Reworking a 76-residue minibinder against a carboxymuconolactone decarboxylase-like domain

Our target was a carboxymuconolactone decarboxylase-like domain-containing protein from Pseudomonadota, possibly one domain of a longer chain, and the binder was a small helical protein of 76 residues.

Target sequence: MSLLTLHTIATTPEKSKKLLQSSINDFGWIPNQSGYMSESPSLLAAYQRAHDLFIDSSLNEEEKAVVWITTGIENGCNYTIQAHSYIAIHNGVDKKTVKALIEKTDDLSPRLLALREFTREVIYCRGQLKRSAIDLFLSRGFSKQSMLDVVLGVSQKNMSTILNSIAGTEIDDKFKLDEL
Starting binder: MTYREEFDELLKRMSPSQAAIFKEFKKQFAKKGFSLEDLKAMEEKFKQVNANDDSGGLSTEEAIKARKMFFSLIHV

Backbone model:
Amino acid sequence: MSLLTLHTIATTPEKSKKLLQSSINDFGWIPNQSGYMSESPSLLAAYQRAHDLFIDSSLNEEEKAVVWITTGIENGCNYTIQAHSYIAIHNGVDKKTVKALIEKTDDLSPRLLALREFTREVIYCRGQLKRSAIDLFLSRGFSKQSMLDVVLGVSQKNMSTILNSIAGTEIDDKFKLDEL
Amino acid sequence: MTYREEFDELLKRMSPSQAAIFKEFKKQFAKKGFSLEDLKAMEEKFKQVNANDDSGGLSTEEAIKARKMFFSLIHV
Repeated sequence: MSLLTLHTIATTPEKSKKLLQSSINDFGWIPNQSGYMSESPSLLAAYQRAHDLFIDSSLNEEEKAVVWITTGIENGCNYTIQAHSYIAIHNGVDKKTVKALIEKTDDLSPRLLALREFTREVIYCRGQLKRSAIDLFLSRGFSKQSMLDVVLGVSQKNMSTILNSIAGTEIDDKFKLDEL
Repeated sequence: MTYREEFDELLKRMSPSQAAIFKEFKKQFAKKGFSLEDLKAMEEKFKQVNANDDSGGLSTEEAIKARKMFFSLIHV
């Protein structure tokens, strides 16, 4: 039994109703994560805004997947790992990239390796980064904007992964993968 | 133009046939999600529509892009 309520349109706080309705209109359902998160209209609004800004960042689809999945792994959130692995595969990201992230292998391009390691530094060092990590990241062709876009993606997923840990959020049935 | 604005513009430019396929895609996904077989079937439907339809709308590449963008937009 979760500590939080898995909300529907009928049960959610008034200020969350439009945000959950937009999920139904746009995607056809309310993701379990959003249902729980809607207990706080402010958290849900902030999360959805951060998501929309992150996907519009300097990072491409594969790079966004690296940041999202890496943060899910390092924060120990199975919901985030499964949902974003599903999304990455269906968005055309190479399955080998997703497998390498999940299994923590170095079977990634030099650019994606640098991104994963920089993301881990942001998570664990909270900005107190070794100069070598910064230099490596920039040397692989990322910009100063990309550095801060990683901060945005990690901050977004901190909101969701912490929420999911509190709620015990179960993966939505539709995010199950046939292979991986 | 933002990611969401680009997606909305692609949806607006769909032909009626393309819009019907995309609507069915969203309906099926909402009910049970998509397997790899489901993706293959949907791509075949897009190819059939483009081969038989001269009403305009999105190119095949643009329709595939819209489908992929849909997944990135999901708030998870």

The site was built mostly from target helices, with a few loop residues among them. It had a greasy, aromatic part around the target's Phe27, Trp29, Pro31 and Phe175, an acidic part with Asp26, Asp56 and Glu61, and a polar edge at His90 and Asn91. In the starting model, the binder's first helix placed Tyr3 by Asp56 and Glu61 and Arg4 by Asp26. Its second helix laid Phe29 against Trp29, Tyr86 and Lys174. The fourth helix and the tail after it, residues 67 to 76, covered much of the rest.

The structures and the binding outcomes here were all computed; nobody measured an affinity, so every verdict is a prediction. Each mutant was built on the best design so far, which I'll call the reference.

The first mutant carried Phe34Leu and His75Pro, both in loops. Phe34 used its backbone to hydrogen-bond the target's Tyr86 and His90. His75 packed on the target's Phe27, Gln48 and His51, with hydrogen bonds to Ser34 and Asp52. Predicted binding strength for this variant was higher than for the reference, so it became the new reference. Leu34 kept both backbone bonds, and Pro75 kept the packing but lost the hydrogen bonds. Proline's stiffness may have suited the tail, though the pair can't be separated.

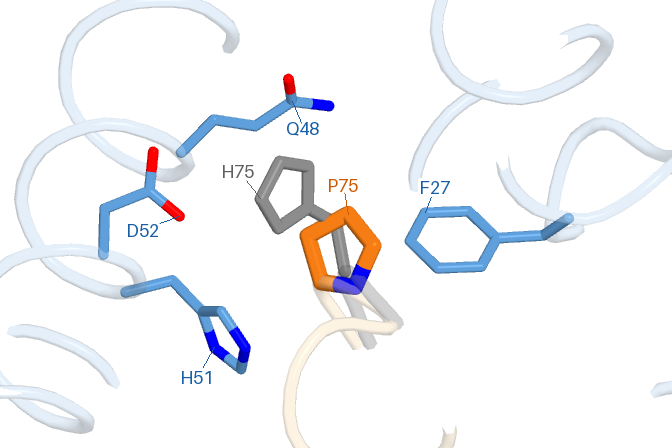
Close-up of His75Pro, with the old side chain in gray, the new one in orange and the target's Phe27, Gln48, His51 and Asp52 in blue. In every panel, a dashed line is a polar contact in that particular model; the discussion ignores those that don't recur across predictions.

Next came Ser35Thr alone, in the loop before the third helix. Ser35 only grazed the target's His90. The model said this mutation left the interface intact, at about the same predicted strength, and the reference stayed put. Thr35 touched His90 and Asp178 just as lightly. One extra methyl group at the rim probably had little to act on.

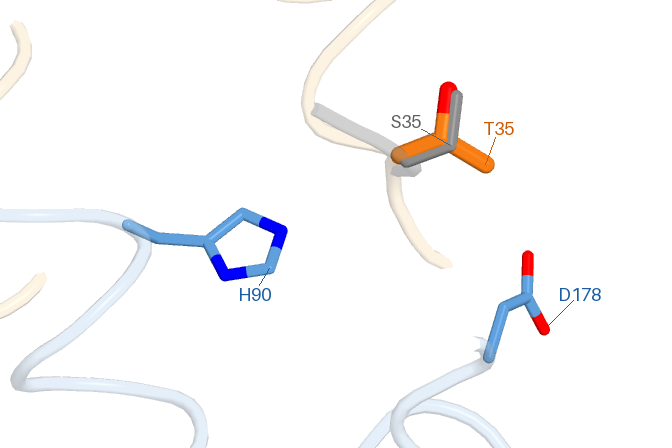
Close-up of Ser35Thr with the target's His90 and Asp178.

The third mutant paired Leu39Ser, on the third helix, with Arg67Gln, on the fourth. Both old residues met the target's His90: Leu39 packed on it, and Arg67's side chain hydrogen-bonded its backbone. The change was predicted to help, and the double mutant became the reference. Ser39 now hydrogen-bonded His90, while Gln67 held nothing steadily. Val76, at the tail, gained a backbone bond to the target's His84 and gave up packing on Ala83. A small polar group may simply suit a histidine better than leucine does, but Gln67 could share the credit.

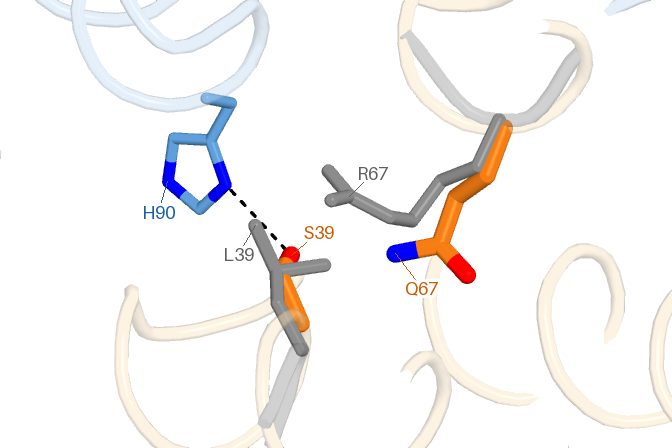
Close-up of Leu39Ser and Arg67Gln with the target's His90.

Lys12Ala and Ser35Thr followed together. Lys12, on the first helix, had no steady contact with the target, and Ser35 still only brushed His90 and Asp178. Predicted binding strength seemed level with the reference, which was kept. Ala12 also touched nothing, and Thr35 grazed His90. Arg4 lost a salt bridge to the target's Asp52, with no visible cost. Two positions with so little contact probably had little to lose.

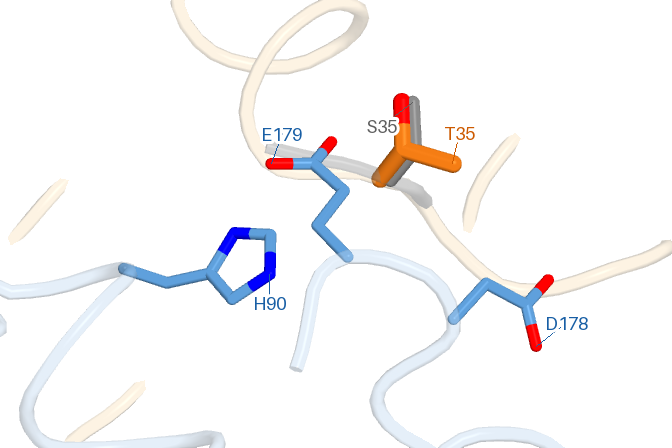
Close-up of Ser35Thr with the target's His90, Asp178 and Glu179.

Then came Phe29Tyr with Phe70Ala. Phe29, on the second helix, packed on the target's Trp29, Tyr86 and Lys174; Phe70, on the fourth, packed on Phe27. The model said this pair weakened the interface, and the reference stood. Tyr29 kept all three packing contacts, whereas Ala70 scarcely reached Phe27. The lost aromatic bulk at 70 is the likelier reason, although the added hydroxyl at 29 wasn't tested by itself.

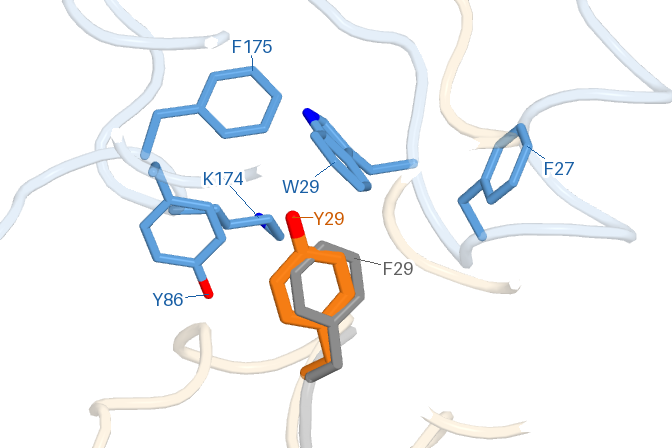
Close-up of Phe29Tyr with the target's Phe27, Trp29, Tyr86, Lys174 and Phe175.

Ser35Thr then came back by itself, now on the reference carrying Ser39 and Gln67. Ser35 lay lightly against the target's His90 and Asp178. The change was predicted to do nothing much, and the reference didn't move. Thr35 made the same two glancing contacts. Serine and threonine are close in size and polarity, so this is easy to believe.

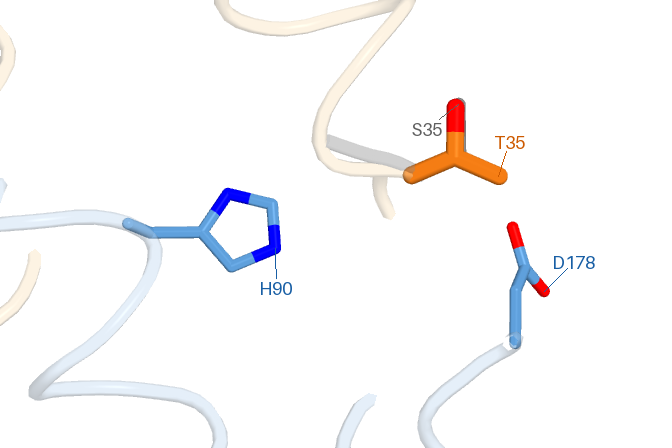
Close-up of Ser35Thr on the later reference, with the target's His90 and Asp178.

The next mutant had Tyr3Glu, on the first helix, and Phe71Leu, on the fourth. Tyr3 packed on the target's Ile55, Asp56 and Glu61, hydrogen-bonded Glu61, and made a backbone bond to Asp56. Phe71 packed on Tyr86 and His90. Predicted binding strength was lower than for the reference, which was retained. Glu3 lost its contacts with Glu61 and put a negative charge near Asp56, while Leu71 lost Tyr86. Like charges repel, which probably counted against Glu3, but the smaller side chain at 71 may have hurt as well.

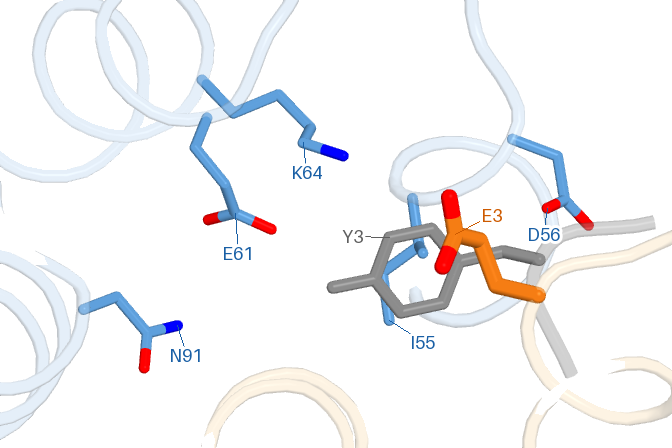
Close-up of Tyr3Glu with the target's Ile55, Asp56, Glu61, Lys64 and Asn91.

Lys68Ala and Ile74Val came next. Lys68, on the fourth helix, packed on the target's Asn91. Ile74, in the tail, packed on Phe27 and Trp29 and made a backbone bond to His51. The model said the pair weakened the interface, and the reference carried on. Yet both new residues kept every one of those contacts. Val76 lost its backbone bond to His84, but the contacts don't really explain the result. Valine's smaller size at 74 is only a possibility.

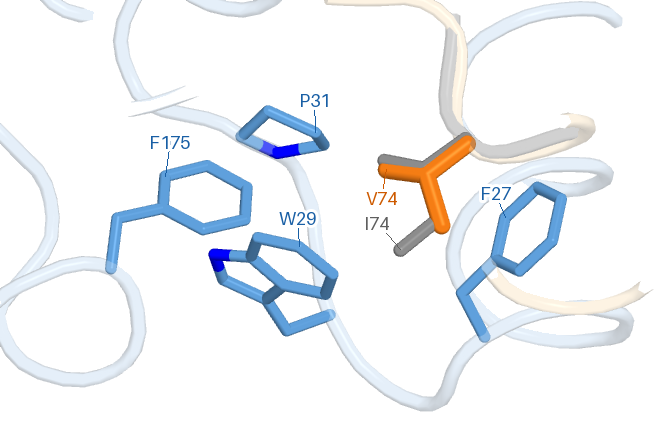
Close-up of Ile74Val with the target's Phe27, Trp29, Pro31 and Phe175.

After that we had Ser35Asp with Lys68Gly. Ser35 was the lightly touching loop residue again, and Lys68 was still packed on the target's Asn91. The change seemed, by prediction, neither to help nor to hurt, so the reference was unchanged. Asp35 sat near the target's Asp178, a pairing of like charges, and Gly68 made a backbone hydrogen bond to Asn91. Leu34 lost its backbone bond to His90, while Phe71 gained packing on Ile87. These gains and losses may have roughly cancelled.

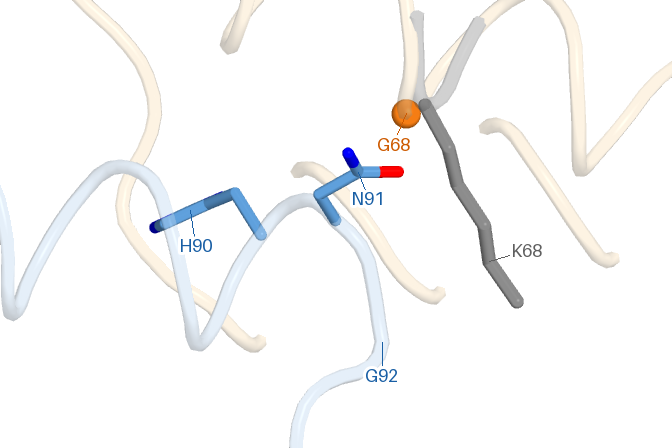
Close-up of Lys68Gly with the target's His90, Asn91 and Gly92.

The following mutant joined Leu36Val, on the third helix, to Phe70Asp, on the fourth. Leu36 packed on the target's Ile89, and Phe70 on Phe27. Predicted binding strength was lower than for the reference, which stayed. Val36 merely skimmed Ile89 and His90, and Asp70 had only a slight touch on Phe27. A charged side chain is a poor partner for a phenylalanine, so Asp70 probably did harm, with the smaller Val36 perhaps adding to it.

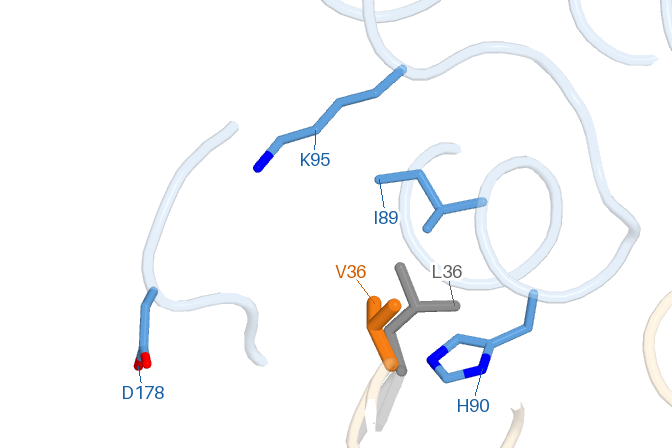
Close-up of Leu36Val with the target's Ile89, His90, Lys95 and Asp178.

Tyr3Val and Leu73Val were tried together. Tyr3 had the contacts described before with the target's Ile55, Asp56 and Glu61; Leu73, on the fourth helix, packed on Phe27 and Ile55. The model said this mutant bound more weakly, and the reference held. Val3 kept Ile55 and Asp56 but lost Glu61 altogether, and Val73 lost Ile55. Ser39 also lost its hydrogen bond to His90. Valine can't offer the polar group that tyrosine gave Glu61, a plausible part of the loss.

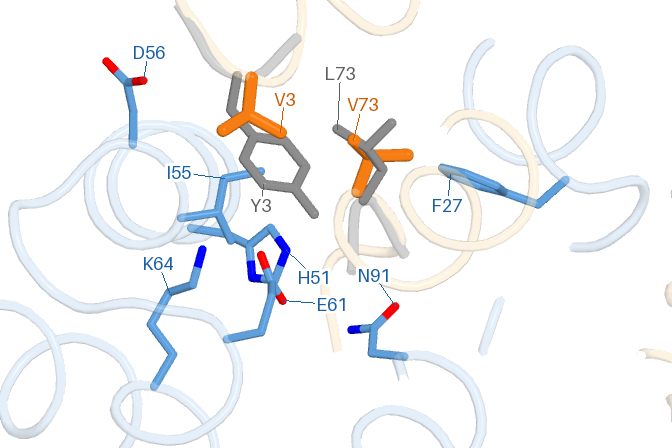
Close-up of Tyr3Val and Leu73Val with the target's Phe27, His51, Ile55, Asp56, Glu61, Lys64 and Asn91.

Next were Gly33Ser and Ile74Phe. Gly33, in a loop, grazed the target's Tyr86 and Lys174. Ile74 packed on Phe27 and Trp29, with its backbone bonded to His51. The change was predicted to hurt, and the reference remained. On paper the new residues gained contacts: Ser33's side chain bonded the backbone of Lys174 and Lys176, and Phe74 reached Pro31, Ile87 and Phe175. But the His51 bond was gone, and Phe29 no longer packed on Tyr86 or Lys174. The bulkier ring at 74 may have disturbed its surroundings.

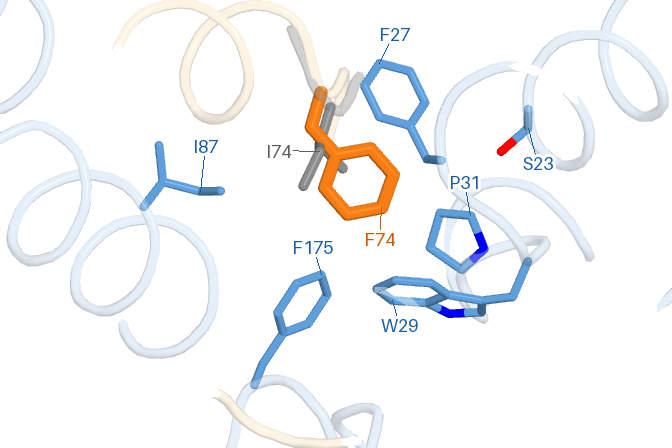
Close-up of Ile74Phe with the target's Ser23, Phe27, Trp29, Pro31, Ile87 and Phe175.

Lys68Gln was made alone. Lys68 packed on the target's Asn91 from the fourth helix. Predicted binding strength seemed level with the reference, so nothing was carried forward. Gln68 packed on Asn91 too, and Arg4 dropped its salt bridge to Asp52. The positive charge at 68 apparently wasn't needed, which fits a contact with an uncharged asparagine.

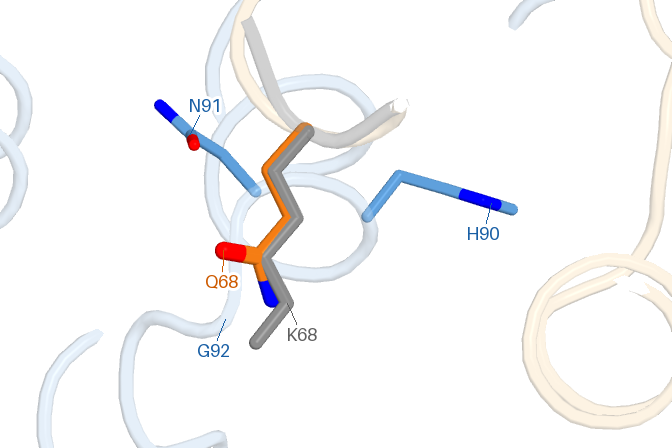
Close-up of Lys68Gln with the target's His90, Asn91 and Gly92.

Leu36Trp was also a single mutation. Leu36, on the third helix, packed on the target's Ile89. The model said it strengthened the interface, and this mutant became the new reference. Trp36 packed on both Ile89 and Lys95, and its backbone hydrogen-bonded Asp178. Phe29 added a backbone bond to Lys174. Meanwhile Arg4 lost Asp52, and Glu37 came near Asp178, charge against like charge. The larger surface of tryptophan is the probable reason for the gain.

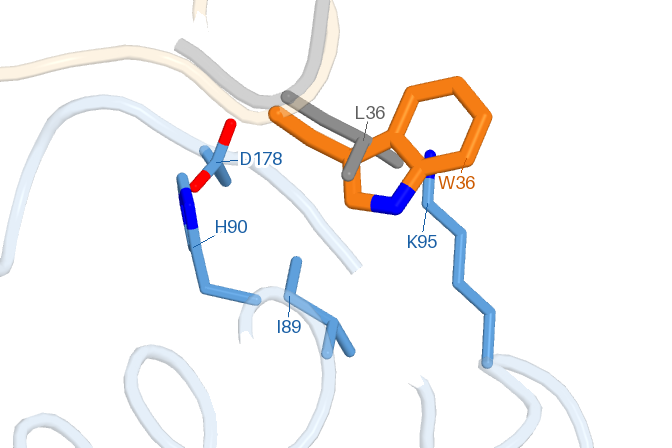
Close-up of Leu36Trp with the target's Ile89, His90, Lys95 and Asp178.

On that reference we had Tyr3Gln with Leu73Arg. Tyr3 still held the target's Ile55, Asp56 and Glu61, and Leu73 packed on Phe27 and Ile55. The change seemed to do nothing to predicted binding, and the reference was kept. Gln3 preserved the hydrogen bond to Glu61 and added one from its side chain to the backbone of Ile55. Arg73 formed a salt bridge with Asp26, just as Arg4 lost its own. The charge pairing was perhaps moved rather than gained.

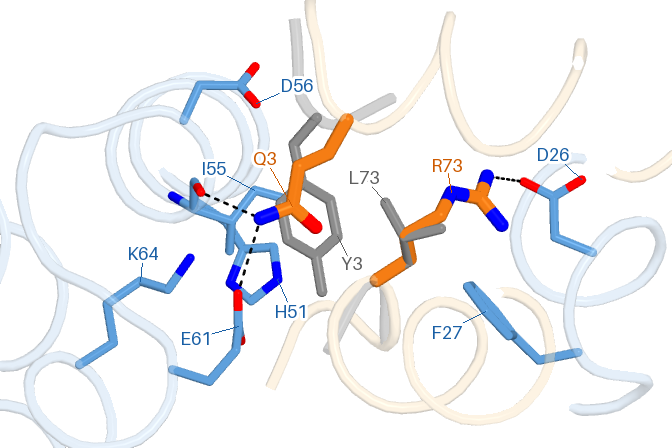
Close-up of Tyr3Gln and Leu73Arg with the target's Asp26, Phe27, His51, Ile55, Asp56, Glu61 and Lys64.

Then came Ile74Arg and Pro75Val, neighbours in the tail. Ile74 packed on the target's Phe27 and Trp29 and bonded His51 through its backbone; Pro75 packed on Phe27, Gln48 and His51. Predicted binding strength was far lower than for the reference, which stayed. Arg74 did win a salt bridge to Asp26, but lost Trp29 and the His51 bond, and Arg4 lost Asp26. Val75 swapped Phe27 for Tyr47. Putting a charge where a greasy side chain had met aromatics probably cost more than the salt bridge returned.

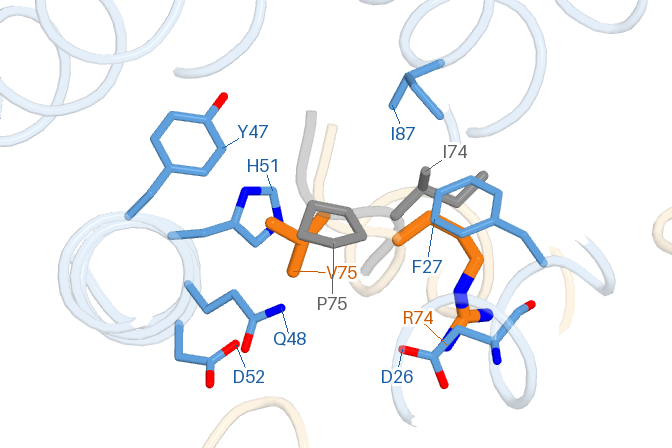
Close-up of Pro75Val and Ile74Arg with the target's Asp26, Phe27, Tyr47, Gln48, His51, Asp52 and Ile87.

Arg4Gln and Phe29Arg came as a pair. Arg4, on the first helix, made a salt bridge to the target's Asp26. Phe29, on the second, packed on Phe27, Trp29, Tyr86 and Lys174, with a backbone bond to Lys174. The model said this weakened the interface severely, and the reference was left as it was. Gln4 had no steady contact, and Arg29 made only faint ones. Phe70 and Leu73 lost their packing too. Arginine brings a positive charge towards Lys174 and gives up the aromatic ring, so a penalty is reasonable, though Arg4's lost salt bridge may share the blame.

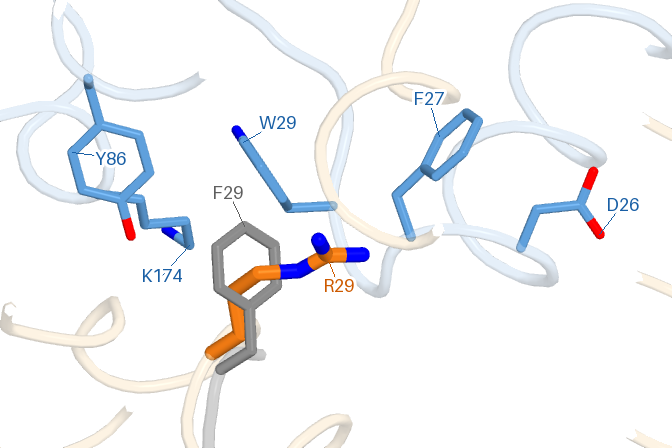
Close-up of Phe29Arg with the target's Asp26, Phe27, Trp29, Tyr86 and Lys174.

That left the Leu36Trp mutant as the overall best. It differed from the start by Phe34Leu, Leu36Trp, Leu39Ser, Arg67Gln and His75Pro, and its predicted binding was far stronger.

Best design: MTYREEFDELLKRMSPSQAAIFKEFKKQFAKKGLSWEDSKAMEEKFKQVNANDDSGGLSTEEAIKAQKMFFSLIPV

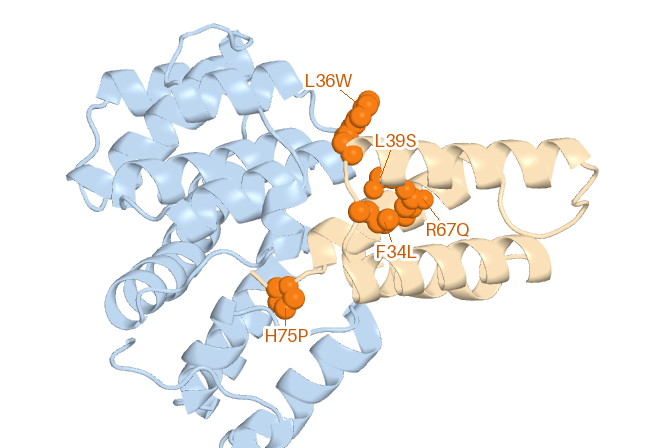
The whole final complex, with the target in pale blue, the binder in pale orange and the side chains that differ from the start as orange spheres.

So what does this target want from a binder? The predictions favor a greasy, aromatic core. Phe29 and Phe70 should stay aromatic, facing the target's Phe27, Trp29 and Tyr86: every mutant that changed either lost ground, though always alongside a second mutation. Ile74 looks best as isoleucine, since valine, phenylalanine and arginine all appeared in weaker pairs.

At position 36 the advice is firmer, because Trp was tested alone: a broad aromatic is favored over Ile89 and Lys95. Position 3 seems to want a side chain that can hydrogen-bond Glu61. Tyr and Gln did so and held up, while the mutants with Glu or Val lost that bond and fell behind. Arg4 suits acidic Asp26, and Arg73 could apparently take over that role.

Ser39 with Gln67, and Leu34 with Pro75, are favored as pairs; we can't say which partner matters more. Positions 12, 35 and 68 look forgiving, with the caution that Lys68Ala sat in one weaker pair.

What to avoid, on these predictions, is charge in the aromatic core, an acid at position 3 beside Asp56, and trusting a longer list of contacts: Ile74Phe and Ile74Arg both gained some, in mutants that were still predicted to bind worse.